# A nanobody against a hemerythrin-like domain

The target is a hemerythrin-like domain-containing protein from Hyphomicrobiales: MELEQIISTMRSNFATQLILCEELEAIADSLPGDVDTQKCLQAARMIYPAIKRAHDFEENKVFPLLSTNMGSYYGDAQPPLASSLERLRYEHWEDESYAEELSDALAGRITDVANAETIGYMLRGFFEGLRRHIAFETEFILPLLVRRLEAEN

The starting binder is a nanobody of 120 residues: QVQLQESGGGLVQAGGSLRLSCAASGSTTTLYNAGWYRQAPGKEREQVAGIYGGDIEDYADSVKGRFTISRDNDTVYLQMNSLKPEDTAVYYCAANPDEDTLFFTDMEYWGQGTQVTVSS

Computed backbone of the complex, before any changes:
Amino acid sequence: MELEQIISTMRSNFATQLILCEELEAIADSLPGDVDTQKCLQAARMIYPAIKRAHDFEENKVFPLLSTNMGSYYGDAQPPLASSLERLRYEHWEDESYAEELSDALAGRITDVANAETIGYMLRGFFEGLRRHIAFETEFILPLLVRRLEAEN
Amino acid sequence: QVQLQESGGGLVQAGGSLRLSCAASGSTTTLYNAGWYRQAPGKEREQVAGIYGGDIEDYADSVKGRFTISRDNDTVYLQMNSLKPEDTAVYYCAANPDEDTLFFTDMEYWGQGTQVTVSS
Repeated sequence: MELEQIISTMRSNFATQLILCEELEAIADSLPGDVDTQKCLQAARMIYPAIKRAHDFEENKVFPLLSTNMGSYYGDAQPPLASSLERLRYEHWEDESYAEELSDALAGRITDVANAETIGYMLRGFFEGLRRHIAFETEFILPLLVRRLEAEN
Repeated sequence: QVQLQESGGGLVQAGGSLRLSCAASGSTTTLYNAGWYRQAPGKEREQVAGIYGGDIEDYADSVKGRFTISRDNDTVYLQMNSLKPEDTAVYYCAANPDEDTLFFTDMEYWGQGTQVTVSS
């Protein structure tokens, strides 16, 4: 897969996950009295696949590029990238686990008022964490790929 | 107006393969969110596979590992391998061009269907 395609796919995955965050926020804002239970069932099926696909792409295609030949493109002034990539892998695992628990909650008794309050907290914790994860990758990871592409052209 | 047309159906022996295609046409052509559905005689229509923004794929449990959904700009495909007689149905392509949501309850556009018959 060419570097231009990798960058394009990473940007597309960010856009999709940000749409996911907006939709989850809308669900959270609709609780408890205005919730669309069919939309919750759709979300329950879609959250994990959406983030898992993005995480697998990064771990299989992006992170290996950043782990090899880094010194030739970025110089000695780079921060310790290996520890940043290890943290991102851990965040992927954390968010995937969270997505599974959130998906189970969304498929359950969402119209129960006590459950709605708990699900609202879970939704907000999830989409805010995902936004921060994407913001970090947009600010610090994506530019490394762009600089490499520019160096190769 | 988007129009969806399925092709690639037919008669195949059990264990065989078919590839369905769904071509979109019209003034606005987008298969941003698309899926394959099937309806056997006397049964309700069920989703078989979906492909959504970011190329997120979803499959019914009954077809996981055997069916693969994919797409080009204006065409969606369903590769069906290891076909079984219970896969016999009319297969429908459906799409929703809404790029601002991942969580639909309904597809907006539907094709007319293509017959798949798997003989034992």

The site is a helical surface where the target's hydrophobic L20, I27, A43 and M46 lie among polar and charged residues such as T16, E23, K39, Q42 and R45. The binder meets it with CDR2 and CDR3. Numbering runs sequentially along each chain, without an antibody scheme.

All structures and effects on binding described here come from computational prediction, not from experiment. Each variant makes one replacement in the baseline, the best design up to that point, and is compared with it.

## CDR3 on the helical face

F103S replaces a binder ring that rests against target L20, E23, L24, I27, K39, Q42, A43 and M46. The prediction for F103S: a worse binder. No reliable pose emerges, probably because a small, polar serine cannot cover so much nonpolar surface.

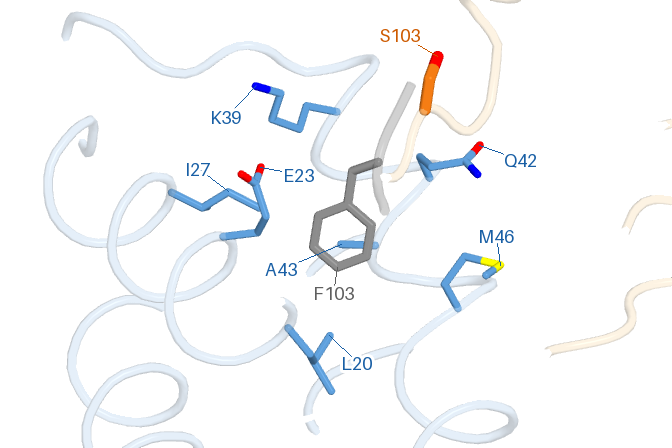
F103S laid onto the baseline pose near target L20, E23 and M46, with the old side chain gray, the new one orange and target residues blue. Only one of the repeated predictions is pictured each time, with dashes for its possible hydrogen bonds; the text goes by what most predictions agree on, which may be fewer bonds.

Next door, the binder's F104 only grazes target Q42. Introducing F104L greatly raises the predicted affinity, and this variant becomes the baseline. The leucine packs against target E23, I27 and K39, and the backbones of both L104 and F103 now hydrogen-bond to E23. A smaller, branched side chain seems to let the loop settle close enough for its main chain to engage the carboxylate.

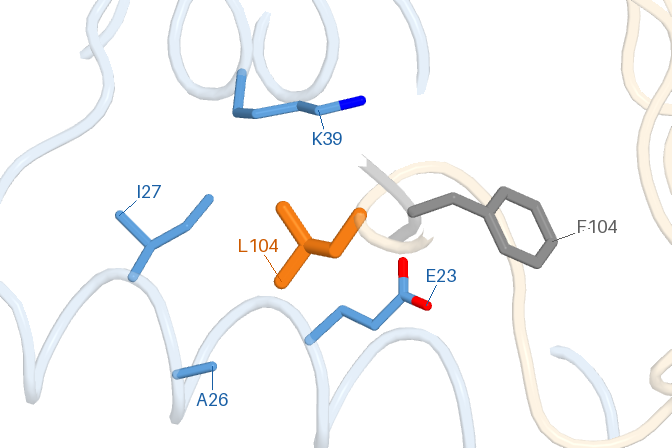
F104L beside target E23, I27 and K39, with the old binder laid onto the new pose.

## The charged rim and the hydrophobic center

In CDR2, the binder's D58 forms a salt bridge with target R45 and lies against R45 and M46. Computed for D58I: much weaker binding. Isoleucine keeps the packing but loses the bridge, which suggests that charge matters more here than nonpolar contact.

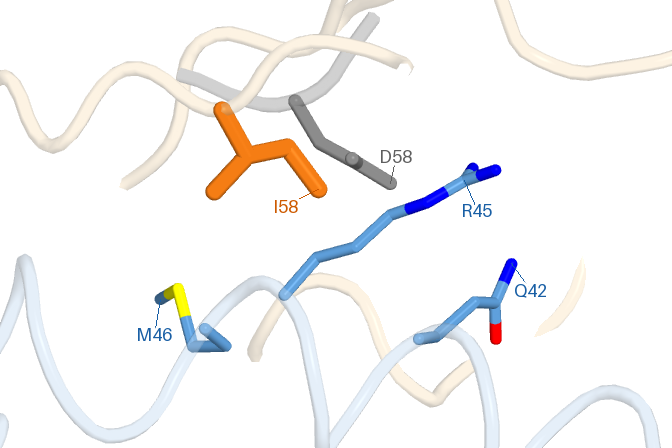
D58I with target Q42, R45 and M46.

F103V returns to the binder's central ring, which now contacts target L20, Q42, A43 and M46 while its backbone hydrogen-bonds to E23 and K39. F103V is probably a far worse binder, by prediction. The model cannot place it with confidence. Valine is hydrophobic but presumably too short to span the patch.

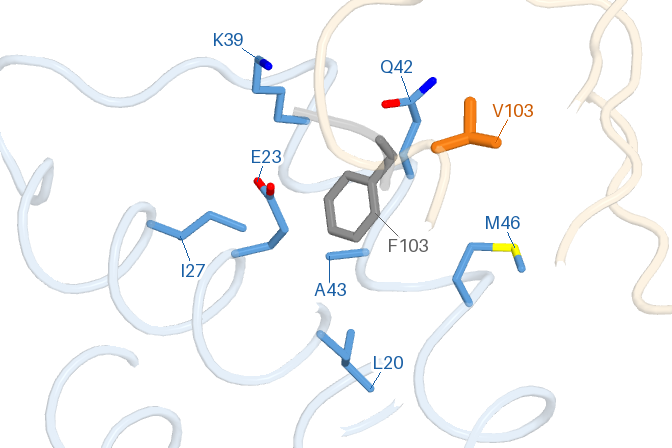
F103V with target L20, E23, Q42, A43 and M46.

The binder's D55 makes only glancing contact with target R53. Introducing D55N lowers the modelled affinity. Asparagine touches R53 just as lightly, and a hydrogen bond appears between binder Q47 and target Q42. These contacts do not explain the decline, though a lost long-range attraction to the arginine could contribute.

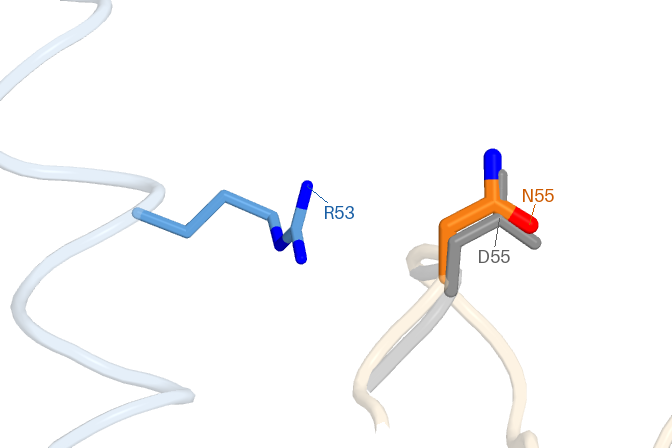
D55N beside target R53.

D106Y changes another peripheral aspartate of the binder, one that just brushes target K39. Computed for D106Y: much weaker binding. There is no dependable pose to inspect, and so faint an original contact explains little. The acid may complement the lysine at a distance or help shape CDR3.

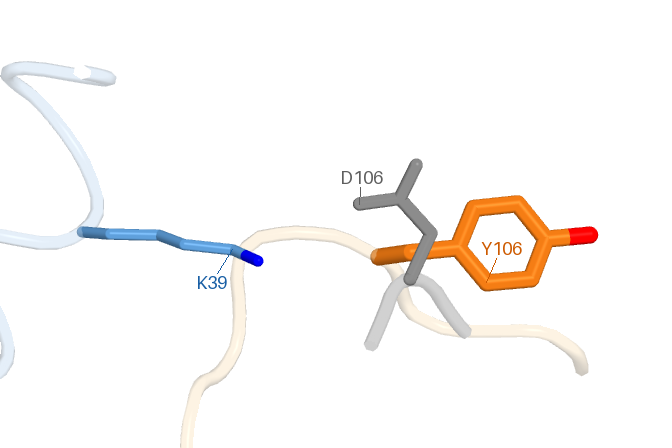
D106Y beside target K39.

L104E puts an acid in place of the binder leucine that packs against target E23, I27 and K39 and bonds to E23 through its backbone. The prediction: a far worse binder. No convincing pose is found. Although glutamate could in principle pair with K39, it would probably sit unfavorably close to E23 and the nonpolar I27.

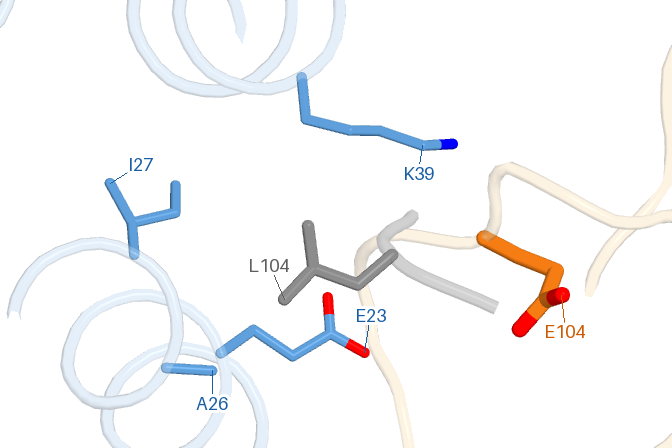
L104E laid onto the baseline pose near target E23, I27 and K39.

## CDR2 and the neighboring CDR3 ring

The binder's G53, with no side chain, scarcely reaches target T16. Introducing G53R raises the predicted affinity, and the baseline now carries both F104L and G53R. The arginine hydrogen-bonds to T16 and packs against T16 and I19. Its long aliphatic stem and polar tip appear to suit this mixed surface, extending the interface without any salt bridge.

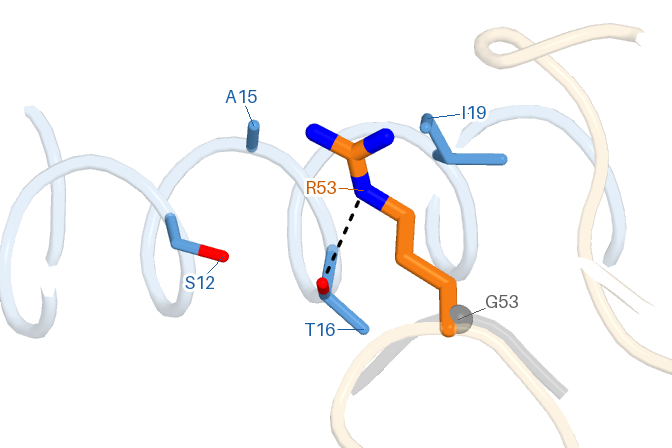
G53R with target S12, A15, T16 and I19.

In this baseline, binder F103 lies on target L20, Q42 and M46, with backbone hydrogen bonds to E23 and Q42. Computed for F103L: weaker binding. Leucine touches the same residues and also packs on E23, K39 and A43, but the backbone bond to Q42 is gone. Among other shifts, binder L104 loses its hold on E23 and binder L102 leaves T16 for M46. Leucine seems to fill the space at the expense of the loop's seating.

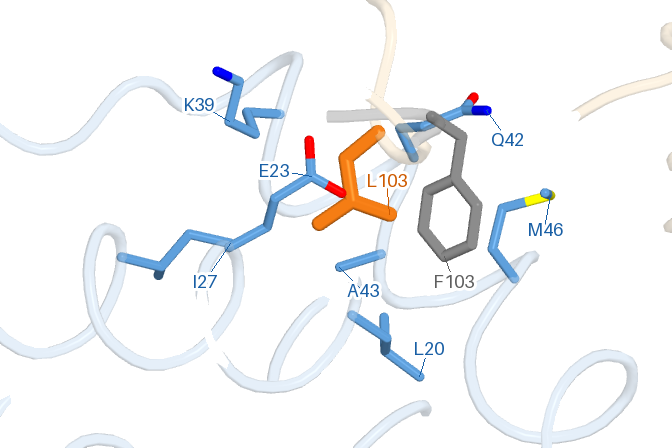
F103L with target L20, E23, K39, Q42, A43 and M46.

D58I recurs in the new baseline, where the binder's aspartate still pairs with target R45 and touches M46. It is predicted to be a far worse binder. This time no trustworthy pose forms, so the added arginine apparently cannot compensate for the missing salt bridge.

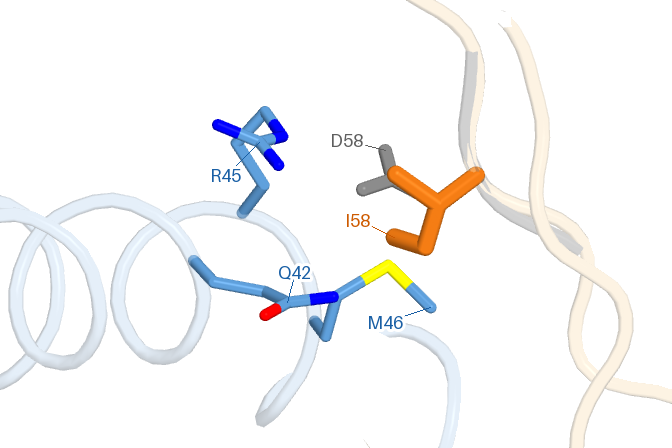
D58I laid onto the baseline pose near target Q42, R45 and M46.

F103W enlarges the binder ring that covers target L20, Q42 and M46. Introducing it sharply lowers the expected affinity. Tryptophan retains that packing and adds A43, but loses the backbone bond to Q42. Binder T105 also loses its hydrogen bond to target E23, L104 lifts off A43, and L102 moves from T16 to I19. The bulkier ring probably displaces its neighbors, so this position appears to select for size and shape as well as hydrophobicity.

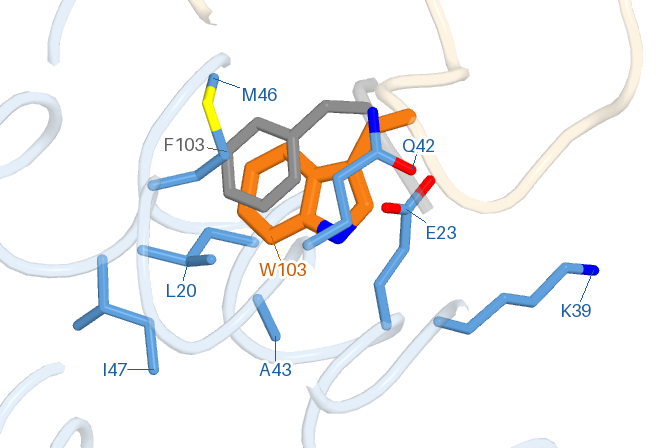
F103W with target L20, E23, Q42, A43 and M46.

D58V offers a smaller nonpolar substitute for the binder aspartate that bridges to target R45 beside M46. Computed for D58V: much weaker binding. The pose is left uncertain. Like isoleucine, valine is branched and uncharged, and the likeliest shared fault is that neither can pair with R45.

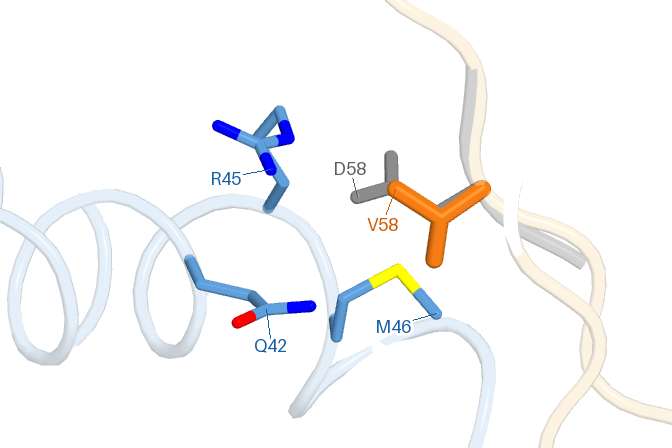
D58V laid onto the baseline pose near target Q42, R45 and M46.

## The flanks of the loops

T101R lengthens a binder residue that now only skims target I19 and E23. The prediction for T101R: a far worse binder. The arginine does form a salt bridge with E23, but it also comes close to the like charge of target K39. Binder R53 loses its contacts with T16, and binder D58 slips off M46, despite some new packing by D58 and F103. Repulsion and the disturbance of CDR2 plausibly outweigh the new ion pair.

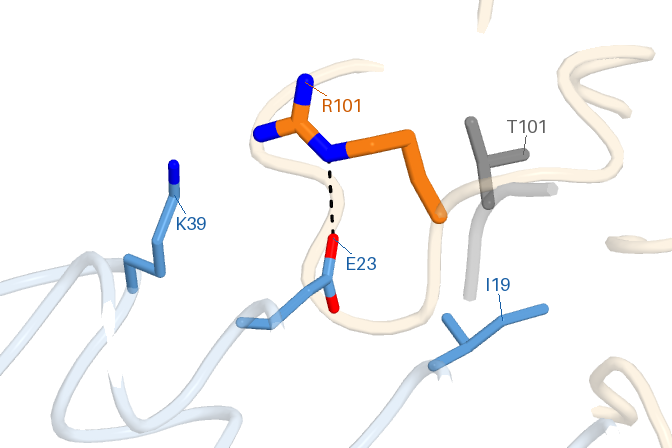
T101R with target I19, E23 and K39.

The binder's G54 lies in faint contact with target T16 and R53. Introducing G54Y greatly lowers the predicted affinity. With no credible pose, the cause is open: tyrosine may be too bulky, or the turn may need glycine's backbone freedom.

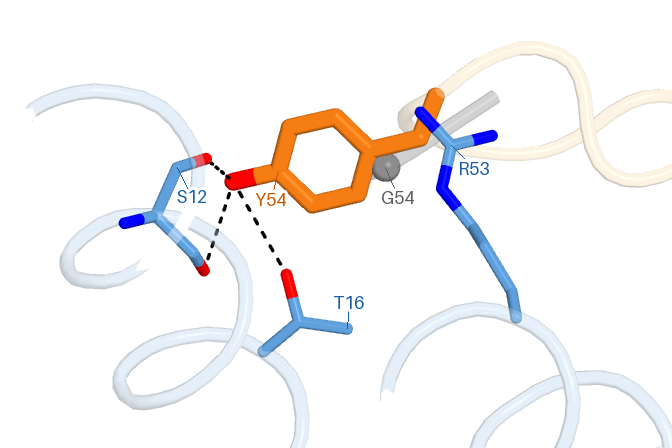
G54Y with target S12, T16 and R53.

L104F restores the original binder residue where leucine now packs against target E23, K39, Q42 and A43 and makes backbone hydrogen bonds to E23 and K39. Computed for L104F: much weaker binding. Phenylalanine keeps only the packing on K39. Binder T105 trades its bond to E23 for contact with target Q38, and binder R53 no longer packs on T16. The comparison again suggests that a ring here keeps the loop from seating closely.

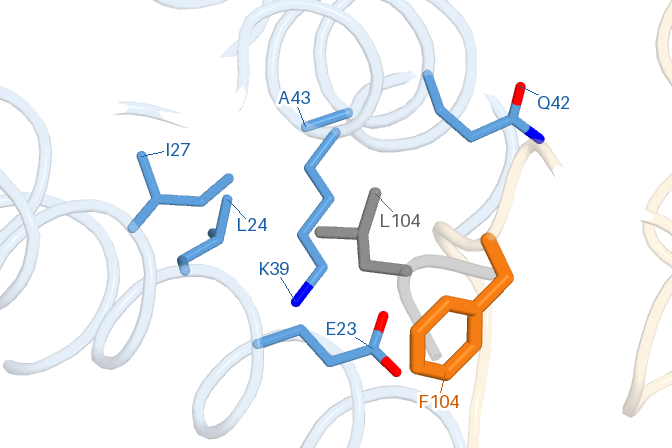
L104F with target E23, I27, K39, Q42 and A43.

Y52D replaces a binder tyrosine that hydrogen-bonds to target Q42 and rests on M46. The model makes it a far worse binder. No well-defined pose results. A short, charged aspartate is unlikely either to cover the methionine or to reach the glutamine.

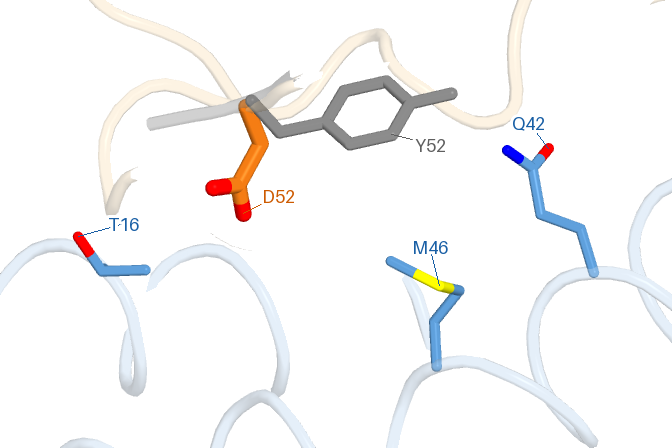
Y52D laid onto the baseline pose near target T16, Q42 and M46.

## What the target wants from a binder

The best design carries G53R and F104L. It is predicted to bind far better than the starting nanobody, and its modelled interface is moderately confident.

Its sequence is: QVQLQESGGGLVQAGGSLRLSCAASGSTTTLYNAGWYRQAPGKEREQVAGIYRGDIEDYADSVKGRFTISRDNDTVYLQMNSLKPEDTAVYYCAANPDEDTLFLTDMEYWGQGTQVTVSS

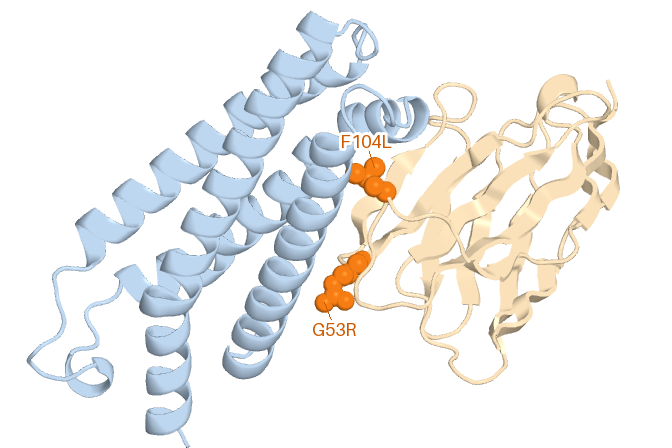
The whole final complex, with the target pale blue, the binder pale orange and the side chains that differ from the start, at binder positions 53 and 104, as orange spheres.

The predictions favor a closely seated CDR3 with phenylalanine at 103, covering target L20 and M46, and a compact hydrophobic leucine at 104. Target E23 is the polar focus, hydrogen-bonded by the backbone of binder L102, F103 and L104 and by T105.

In CDR2, they favor tyrosine at 52 for target Q42 and M46, a long side chain with a polar tip, such as arginine, at 53 for T16 and I19, and an acid at 58 for R45. Binder I56 on target A50 and L102 on T16 and L20 add packing, though neither is varied here.

The predictions disfavor smaller or larger residues at binder position 103, a ring or an acid at 104, an acid at 52, nonpolar residues at 58, and arginine at 101 near target K39. They also favor keeping the binder's G54, D55 and D106, since light contact with the target does not make a position free to change.